Q: The target is the molybdopterin synthase sulfur carrier subunit from Oceanospirillales: MINVLFFARLKDQIGQAELSLDNEFAGKTVAELQQVLIVQGMVALQDRSIRIALNQNFCEPDAVIKGGDEIAFMPPVTGG

The starting antibody Fv, numbered sequentially along each chain, is: VH: EVQLVESGGGVVQPGGSLRLSCAVSGFTVSDNNMHWVRQAPGKGLDWVSLISSNGGNTYYADSVKGRFTISRDSSKNSLYLQMNSLRTEDTALYYCAKLLVISKLQISGVFAIWGQGTMVTVSS VL: DIQMTQSPSSLSASVGDRVTITCRASQSIGLNLNWYQQKPGKAPKLLIYVANILKSGVPSRFSGSGSGTDFTLTISSLQPEDFATYYCQQGYSTSWTFGPGTKVDIK

Computed backbone of the complex, before any changes:
């Protein structure tokens, strides 16, 4: 099971705080996941200022997802 | 395991009717958008109809609108296509199909699971 | 309706060849383009979705590219089991239009 978290204003813009994914995305990249979510209507994820973390570490778009991973989408924070 | 098994095809005269069935196993039919897609012999693929998971809204290709009715029965976990006023151009192998699903996210327009099809022949 | 075209309609190639199939939509569909493989007597099999994402279990020799109106399926090194007809399909809007298909024959 792969878990996706949406922080701060993304939670409200998307309408949910989290999404669970099955193993289709194991072996895919974070960029591929983001692309699918945007195409399916999560247009807030198009914002280039959004940071992505894989298992609580910021990652590059080409980071590969494994089963059991957690991916977090985070908008920029003020003061931090 | 996920399976889609179509049945109810056959030979019918123009103007006739047939009811196709798709027996679903491995998932709940009413929790998923379900589609019919057809393929005329030696030809390409042609989308026919959709029944949505939420609200049970139905959609049809212009070529079948008003003649075909898509439905489902949760107690039998089955999808149906009632075909009326059949024409020779409706002759095709009819597939039921399910979208790619990632958890609860159905990927609109992406047909990941197909049955084997059931053949409908409309001829006089 | 969004019209889909494919080129070429058929081709013959040898094992090991790089094969390229193109698909064109009559209007922009963003990344909403899927590719299917169909072998004789079988149901279509999803290969690539959302323009360039490989379906799990599909060999990595298959790849997709493009956006908007122009899309490409590439088989980097053709294998004997790749003899099939390939369809593109727009996933942007209702009628979910399929291309007419490209038949790939092995020499």
């Amino acid at each position: 099971m792969i878990n996706v978290l949406f922080f701060a204003r993304l939670k409200d813009q998307i309408g949910q705080a989290e999404l669970s994914l099955d193993n289709e995305f194991a072996g895919k990249t974070v960029a591929e996941l983001q692309q699918v979510l945007i195409v399916q209507g999560m247009v807030a994820l198009q914002d280039r200022s959004i940071r992505i973390a894989l298992n609580q570490n910021f990652c590059e778009p080409d980071a590969v997802i494994k089963g059991g991973d957690e991916i977090a989408f985070m908008p920029p924070v003020t003061g931090g | 395991e996920v399976q889609l098994v179509e049945s109810g095809g056959g030979v019918v005269q123009p103007g006739g009717s047939l009811r196709l069935s798709c027996a679903v196993s491995g998932f709940t039919v009413s929790d998923n958008n379900m589609h019919w897609v057809r393929q005329a012999p030696g030809k390409g693929l042609d989308w026919v109809s959709l029944i949505s998971s939420n609200g049970g809204n139905t959609y049809y290709a212009d070529s079948v609108k008003g003649r075909f009715t898509i439905s489902r029965d949760s107690s039998k976990n089955s999808l149906y296509l009632q075909m009326n006023s059949l024409r020779t151009e409706d002759t095709a192998l009819y597939y039921c199909a399910k979208l790619l699903v990632i958890s609860k996210l159905q990927i609109s327009g992406v047909f990941a699971i197909w049955g084997q099809g059931t053949m409908v022949t409309v001829s006089s | 309706d969004i019209q889909m075209t494919q080129s070429p309609s058929s081709l013959s190639a040898s094992v090991g060849d790089r094969v390229t199939i193109t698909c064109r939509a009559s209007q922009s569909i963003g990344l909403n383009l899927n590719w299917y493989q169909q072998k004789p007597g079988k149901a279509p099999k999803l290969l690539i979705y959302v323009a360039n994402i490989l379906k799990s279990g599909v060999p990595s020799r298959f790849s997709g590219s493009g956006s908007g109106t122009d899309f490409t399926l590439t088989i980097s090194s053709l294998q004997p089991e790749d003899f099939a007809t390939y369809y593109c399909q727009q996933g942007y809007s209702t009628s979910w239009t399929f291309g007419p298909g490209t038949k790939v024959d092995i020499k």

A: Nothing here is measured; every structure and every effect on binding is a model's prediction.

Q: Is the heavy-chain K104T + light-chain V50W mutant expected to keep, gain or lose binding?

A: It is likely to lose binding. Heavy-chain Lys104 only grazes target Ser20, while light-chain Val50 sits against target Gln35 and Val39, its backbone hydrogen-bonding to Gln35. Tryptophan may crowd that helix, but the mutant cannot be placed reliably and neither mutation is tested alone.

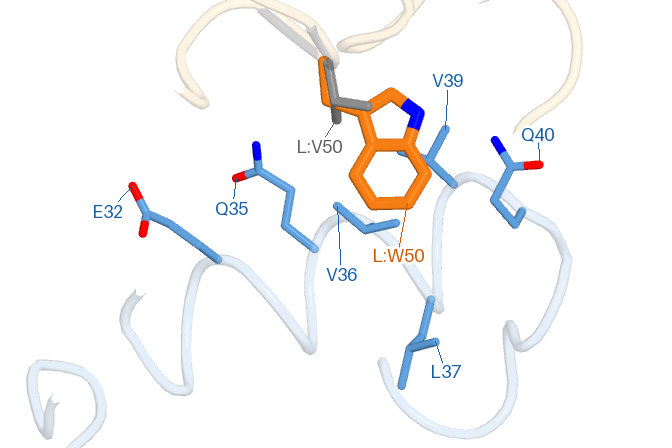
Light-chain V50W on the starting pose near target Gln35 and Val39, with the old side chain gray, the new orange and the target blue. These views use one predicted model apiece and draw its polar contacts as dashes; a bond that most other predictions lack is treated as absent in the text.

Q: Would heavy-chain V101Y + light-chain Y49R hold the target more firmly?

A: No, less firmly, by prediction, so the starting design remains the template. Heavy-chain Val101 hardly reaches target Asp22, but light-chain Tyr49, a framework residue, lies against target Glu24 and hydrogen-bonds to it. Arginine could pair with that acid, yet may miss the ring's fit. The new contacts are uncertain.

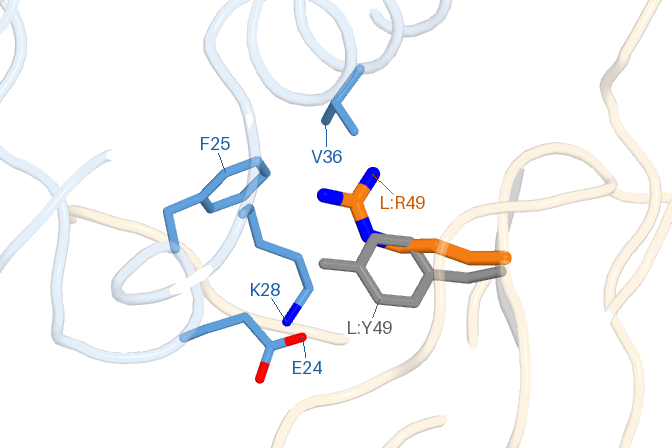
Light-chain Y49R on the template's pose near target Glu24 and Phe25.

Q: Is light-chain K55R a gain or a loss?

A: Seemingly neither; predicted binding is about level, and the template stays. Arginine keeps the lysine's salt bridge to target Glu24, though the snug contact there and a backbone hydrogen bond from light-chain Ser56 to Glu24 disappear. Either positive side chain appears to serve.

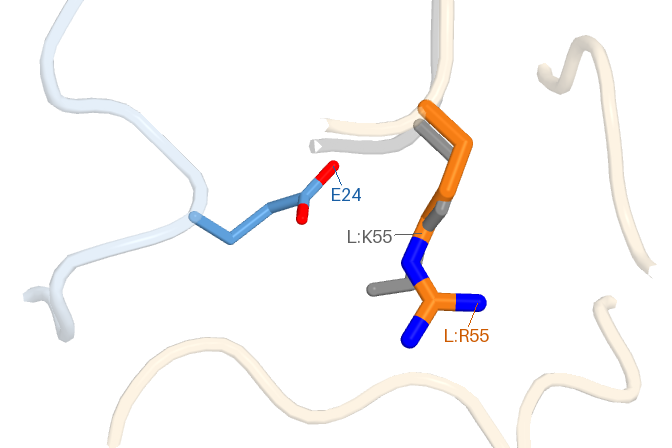
Light-chain K55R beside target Glu24.

Q: Does heavy-chain I107L + light-chain I53Y weaken or strengthen the association?

A: It is predicted to weaken it. Heavy-chain Ile107 rests on target Gln40, and light-chain Ile53 on target Lys28 and Glu32. Altered branching or a bulky ring could spoil these fits, but no dependable pose emerges to tell which.

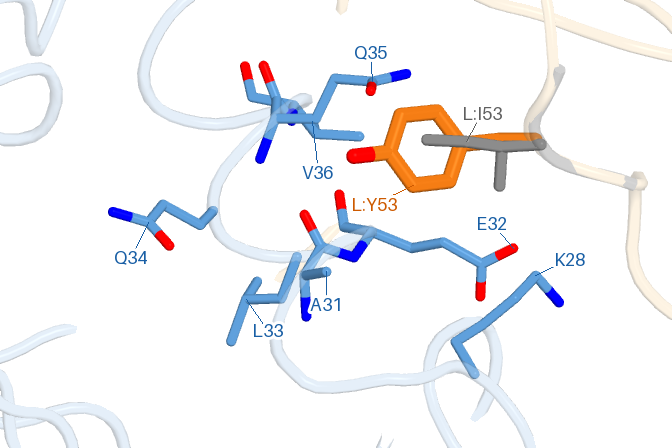
Light-chain I53Y on the template's pose near target Lys28 and Glu32.

Q: Is binding lower or higher after heavy-chain S103W + light-chain K55Q?

A: Lower, in the model, with the placement unresolved. Heavy-chain Ser103 lies along target Ser20 and Leu21 and hydrogen-bonds to the Ser20 backbone, where tryptophan may be too large. Glutamine at light-chain 55 also gives up the charge that pairs with target Glu24.

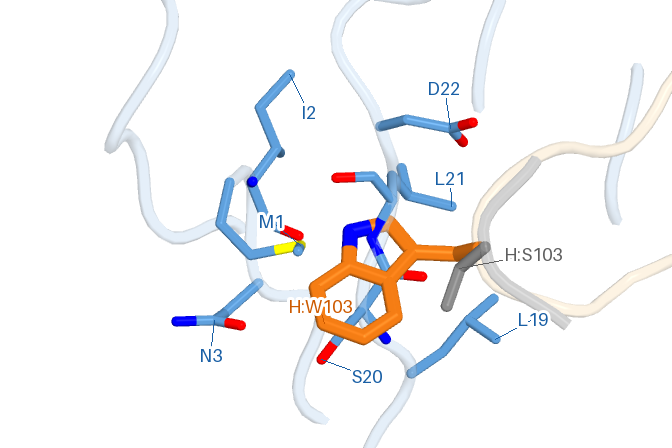
Heavy-chain S103W on the template's pose near target Ser20 and Leu21.

Q: Is the light-chain Y49G mutant a stronger binder?

A: No, it is predicted to be weaker. Glycine removes both the ring and the hydroxyl that meet target Glu24. Although the mutant's pose is uncertain, this lone mutation suggests that the tyrosine matters.

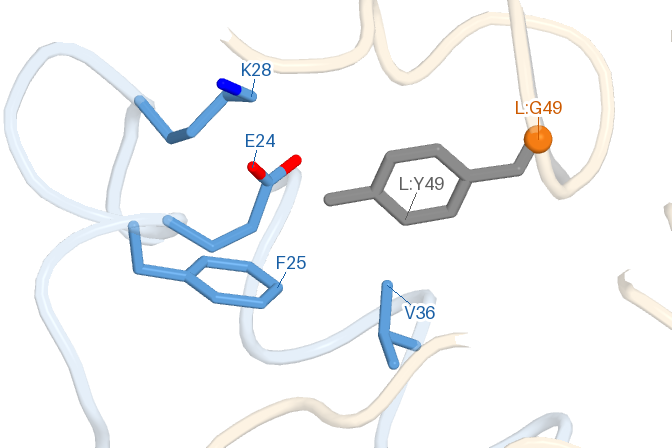
Light-chain Y49G on the template's pose near target Glu24 and Phe25.

Q: Should heavy-chain S103T + L105A keep, gain or lose binding?

A: It is expected to gain, and becomes the template. Heavy-chain Thr103 trades the serine's contacts with target Ser20 and Leu21 for one with Leu19, which heavy-chain Leu105 touched before; Ala105 makes no lasting contact. Threonine's methyl may suit that leucine, but the credit belongs to the pair.

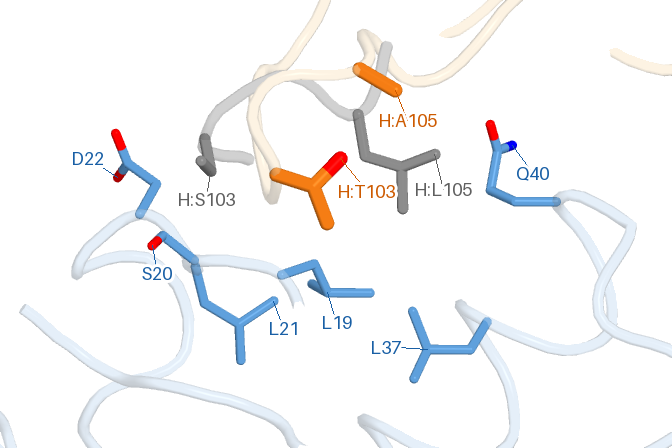
Heavy-chain S103T + L105A near target Leu19, Ser20 and Leu21.

Q: Would light-chain Y49D + L54Q give a firmer hold?

A: No, a far looser one is predicted, with no trustworthy pose. Aspartate at light-chain 49 removes the ring and puts a negative charge near target Glu24, plausibly repelling it. Light-chain Leu54 hydrogen-bonds to target Lys28 through its backbone, which glutamine could in principle still do.

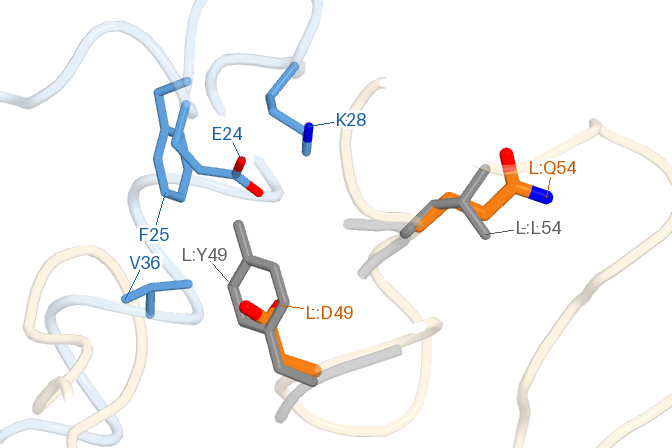
Light-chain Y49D + L54Q on the template's pose near target Glu24 and Lys28.

Q: Is heavy-chain L100R + light-chain N52H a gain or a loss?

A: A large predicted loss. Heavy-chain Leu100 just brushes target Glu24, and light-chain Asn52 hydrogen-bonds to target Gln35. Arginine near an acid looks attractive, but the mutant's position is unclear, and these contacts do not explain so large a drop.

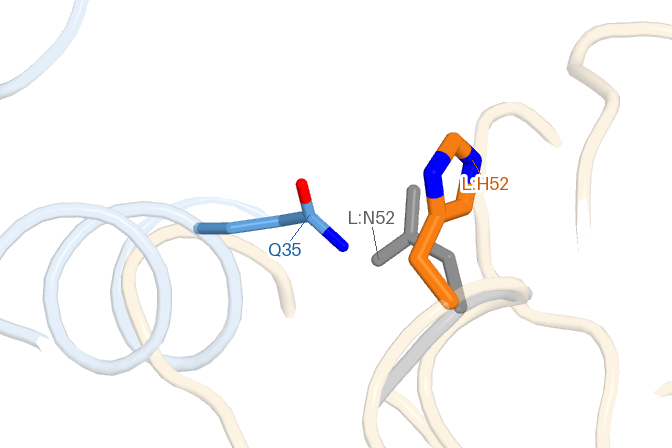
Light-chain N52H on the template's pose beside target Gln35.

Q: Does heavy-chain I102F + light-chain I53K weaken or strengthen the association?

A: It greatly weakens the modelled association and leaves the pose in doubt. Heavy-chain Ile102 touches target Phe25 and shares a backbone hydrogen bond with target Asp22; phenylalanine may not fit there. Lysine at light-chain 53 would put a charge near both target Lys28 and Glu32, with uncertain effect.

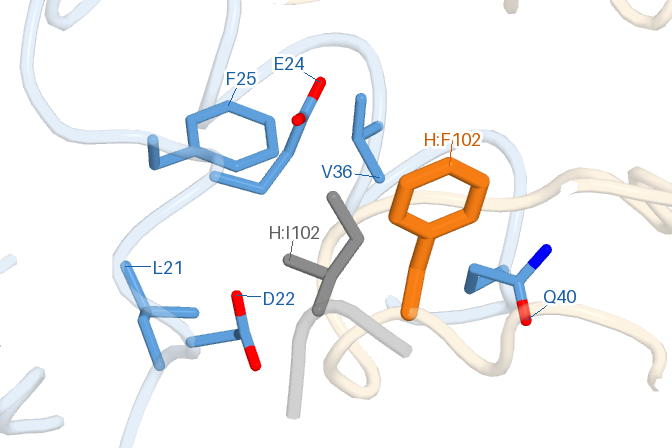
Heavy-chain I102F on the template's pose near target Asp22 and Phe25.

Q: Is binding lower or higher after heavy-chain V101I + I102P?

A: Much higher, by prediction, and this becomes the template. The pose shifts. Where heavy-chain Val101 skimmed target Asp22, Ile101 nestles among target Leu19, Phe25, Val36 and Leu37, while heavy-chain Pro102 leaves Asp22 and Phe25 for Leu19. Heavy-chain Leu100 gains contact with target Phe25, and heavy-chain Ser108 engages target Gln40 more closely.

The light chain loses its hydrogen bonds from Val50 and Asn52 to target Gln35, and its Ile53 contact with target Glu32. Covering the hydrophobic patch probably outweighs this, perhaps helped by proline stiffening CDR-H3.

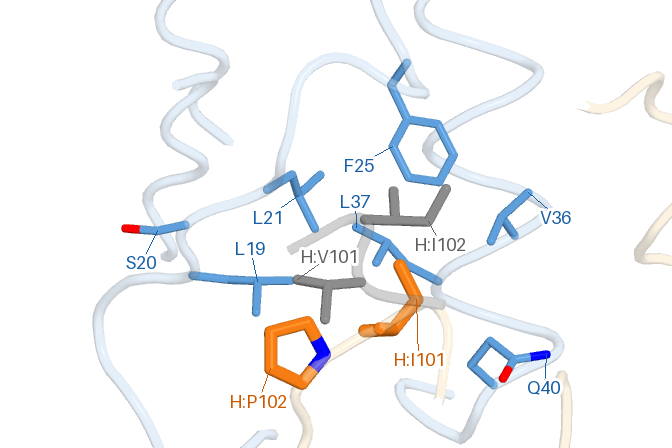
Heavy-chain V101I + I102P near target Leu19, Phe25, Val36 and Leu37, with the old binder laid onto the new pose.

Q: Is the heavy-chain V110I mutant a stronger binder?

A: Yes, it is predicted to be stronger and is carried forward. Valine scarcely reaches target Gln40, whereas isoleucine settles against it. The extra carbon probably closes a small gap.

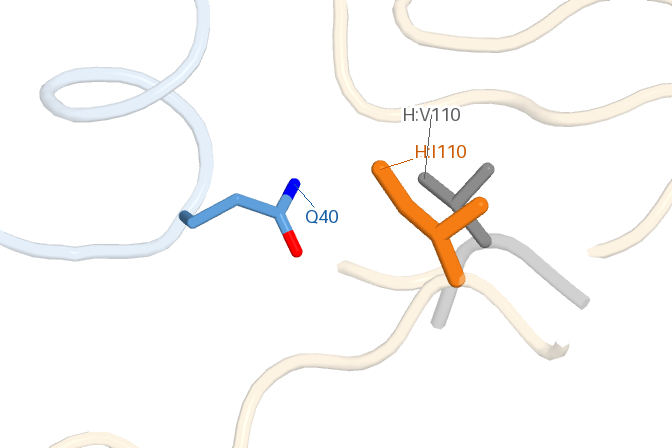
Heavy-chain V110I beside target Gln40.

Q: Is heavy-chain I110S + light-chain K55H expected to keep, gain or lose binding?

A: It is likely to lose binding, so the template stands. Heavy-chain Ser110 no longer holds contact with target Gln40. Light-chain His55 still touches target Glu24, but a hydrogen bond replaces the salt bridge. Either loss could contribute.

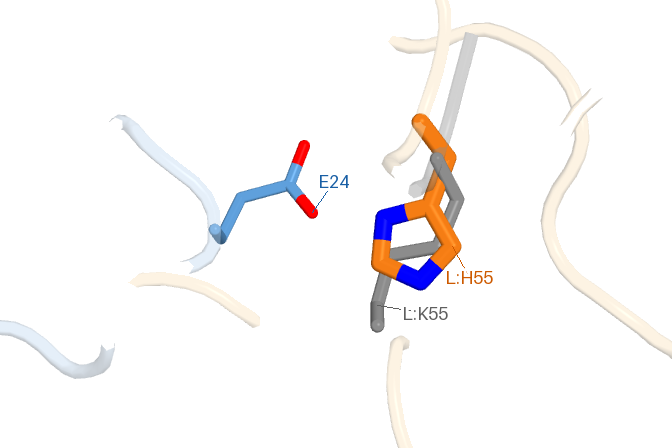
Light-chain K55H beside target Glu24.

Q: Would heavy-chain I101N hold the target more firmly?

A: No, less firmly in the model. In the template, heavy-chain Ile101 meets target Leu19, Phe25, Val36 and Gln40; asparagine only grazes Gln40. Heavy-chain Pro102 and Ile110 lose their contacts too, as does the hydrogen bond from light-chain Asn32 to the target Val39 backbone. Light-chain contacts with target Gln35 and Glu32 return without compensating. This single mutation supports Ile101 as a hydrophobic anchor, and it stays.

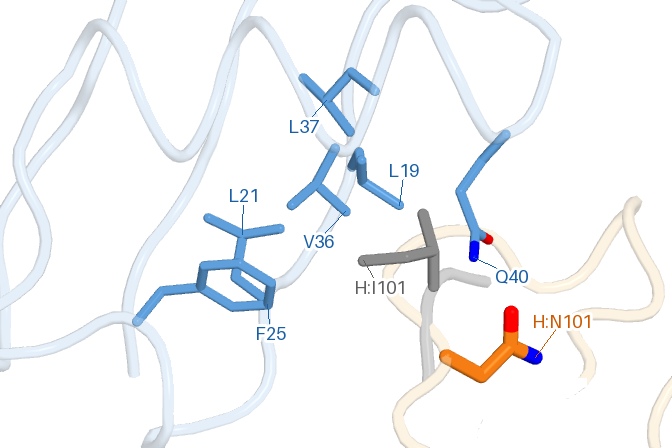
Heavy-chain I101N near target Leu19, Phe25, Val36 and Gln40.

Q: Is heavy-chain N32Y + S108T a gain or a loss?

A: A predicted gain, and both mutations are kept. Heavy-chain Thr108 swaps serine's hydrogen bond to the target Gln40 backbone for close contact with that residue. Heavy-chain 32 has no consistent target contact before or after. Elsewhere, heavy-chain Lys98 gains a salt bridge to target Asp22, and heavy-chain Gln106 meets target Met42. The loop may settle differently, but neither mutation can be credited alone.

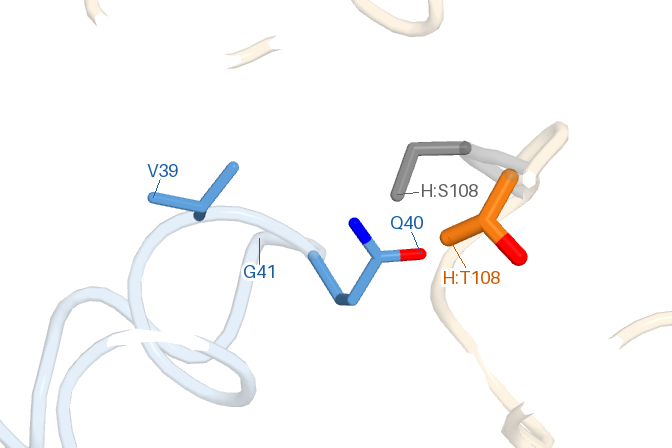
Heavy-chain S108T near target Val39, Gln40 and Gly41.

Q: Which design is best overall?

A: The one carrying heavy-chain N32Y + V101I + I102P + S103T + L105A + S108T + V110I, with the light chain unchanged. It has a confidently modelled interface and is predicted to bind far better than the start: VH: EVQLVESGGGVVQPGGSLRLSCAVSGFTVSDYNMHWVRQAPGKGLDWVSLISSNGGNTYYADSVKGRFTISRDSSKNSLYLQMNSLRTEDTALYYCAKLLIPTKAQITGIFAIWGQGTMVTVSS VL: DIQMTQSPSSLSASVGDRVTITCRASQSIGLNLNWYQQKPGKAPKLLIYVANILKSGVPSRFSGSGSGTDFTLTISSLQPEDFATYYCQQGYSTSWTFGPGTKVDIK

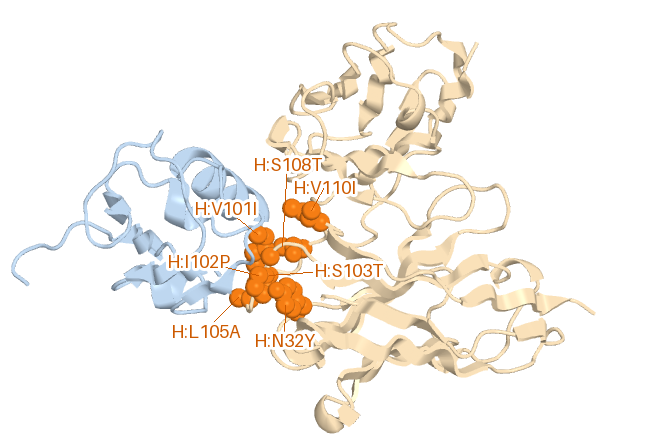
The final complex, target pale blue and binder pale orange, with side chains that differ from the start as orange spheres.

Q: What does this target want from a binder?

A: The predictions favor a hydrophobic CDR-H3 over target Leu19, Phe25 and Val36, with heavy-chain Ile101 flanked by Leu100 and Pro102. They favor branched side chains against target Gln40, namely heavy-chain Ile110 and, less certainly, Thr108. Heavy-chain Lys98 supplies a positive partner for target Asp22.

Target Glu24 is best served by light-chain Tyr49, lysine or arginine at light-chain 55, and hydrogen bonds from light-chain Ser56. Light-chain Leu31 and Val50 cover target Val39, while hydrogen bonds to target Gln35 appear expendable.

The clearest things to avoid are a small polar residue at heavy-chain 101 and loss of the light-chain Tyr49 side chain. Bulky aromatics at heavy-chain 101 to 103 or light-chain 50 and 53 also look unfavorable, though each is tried only alongside another mutation.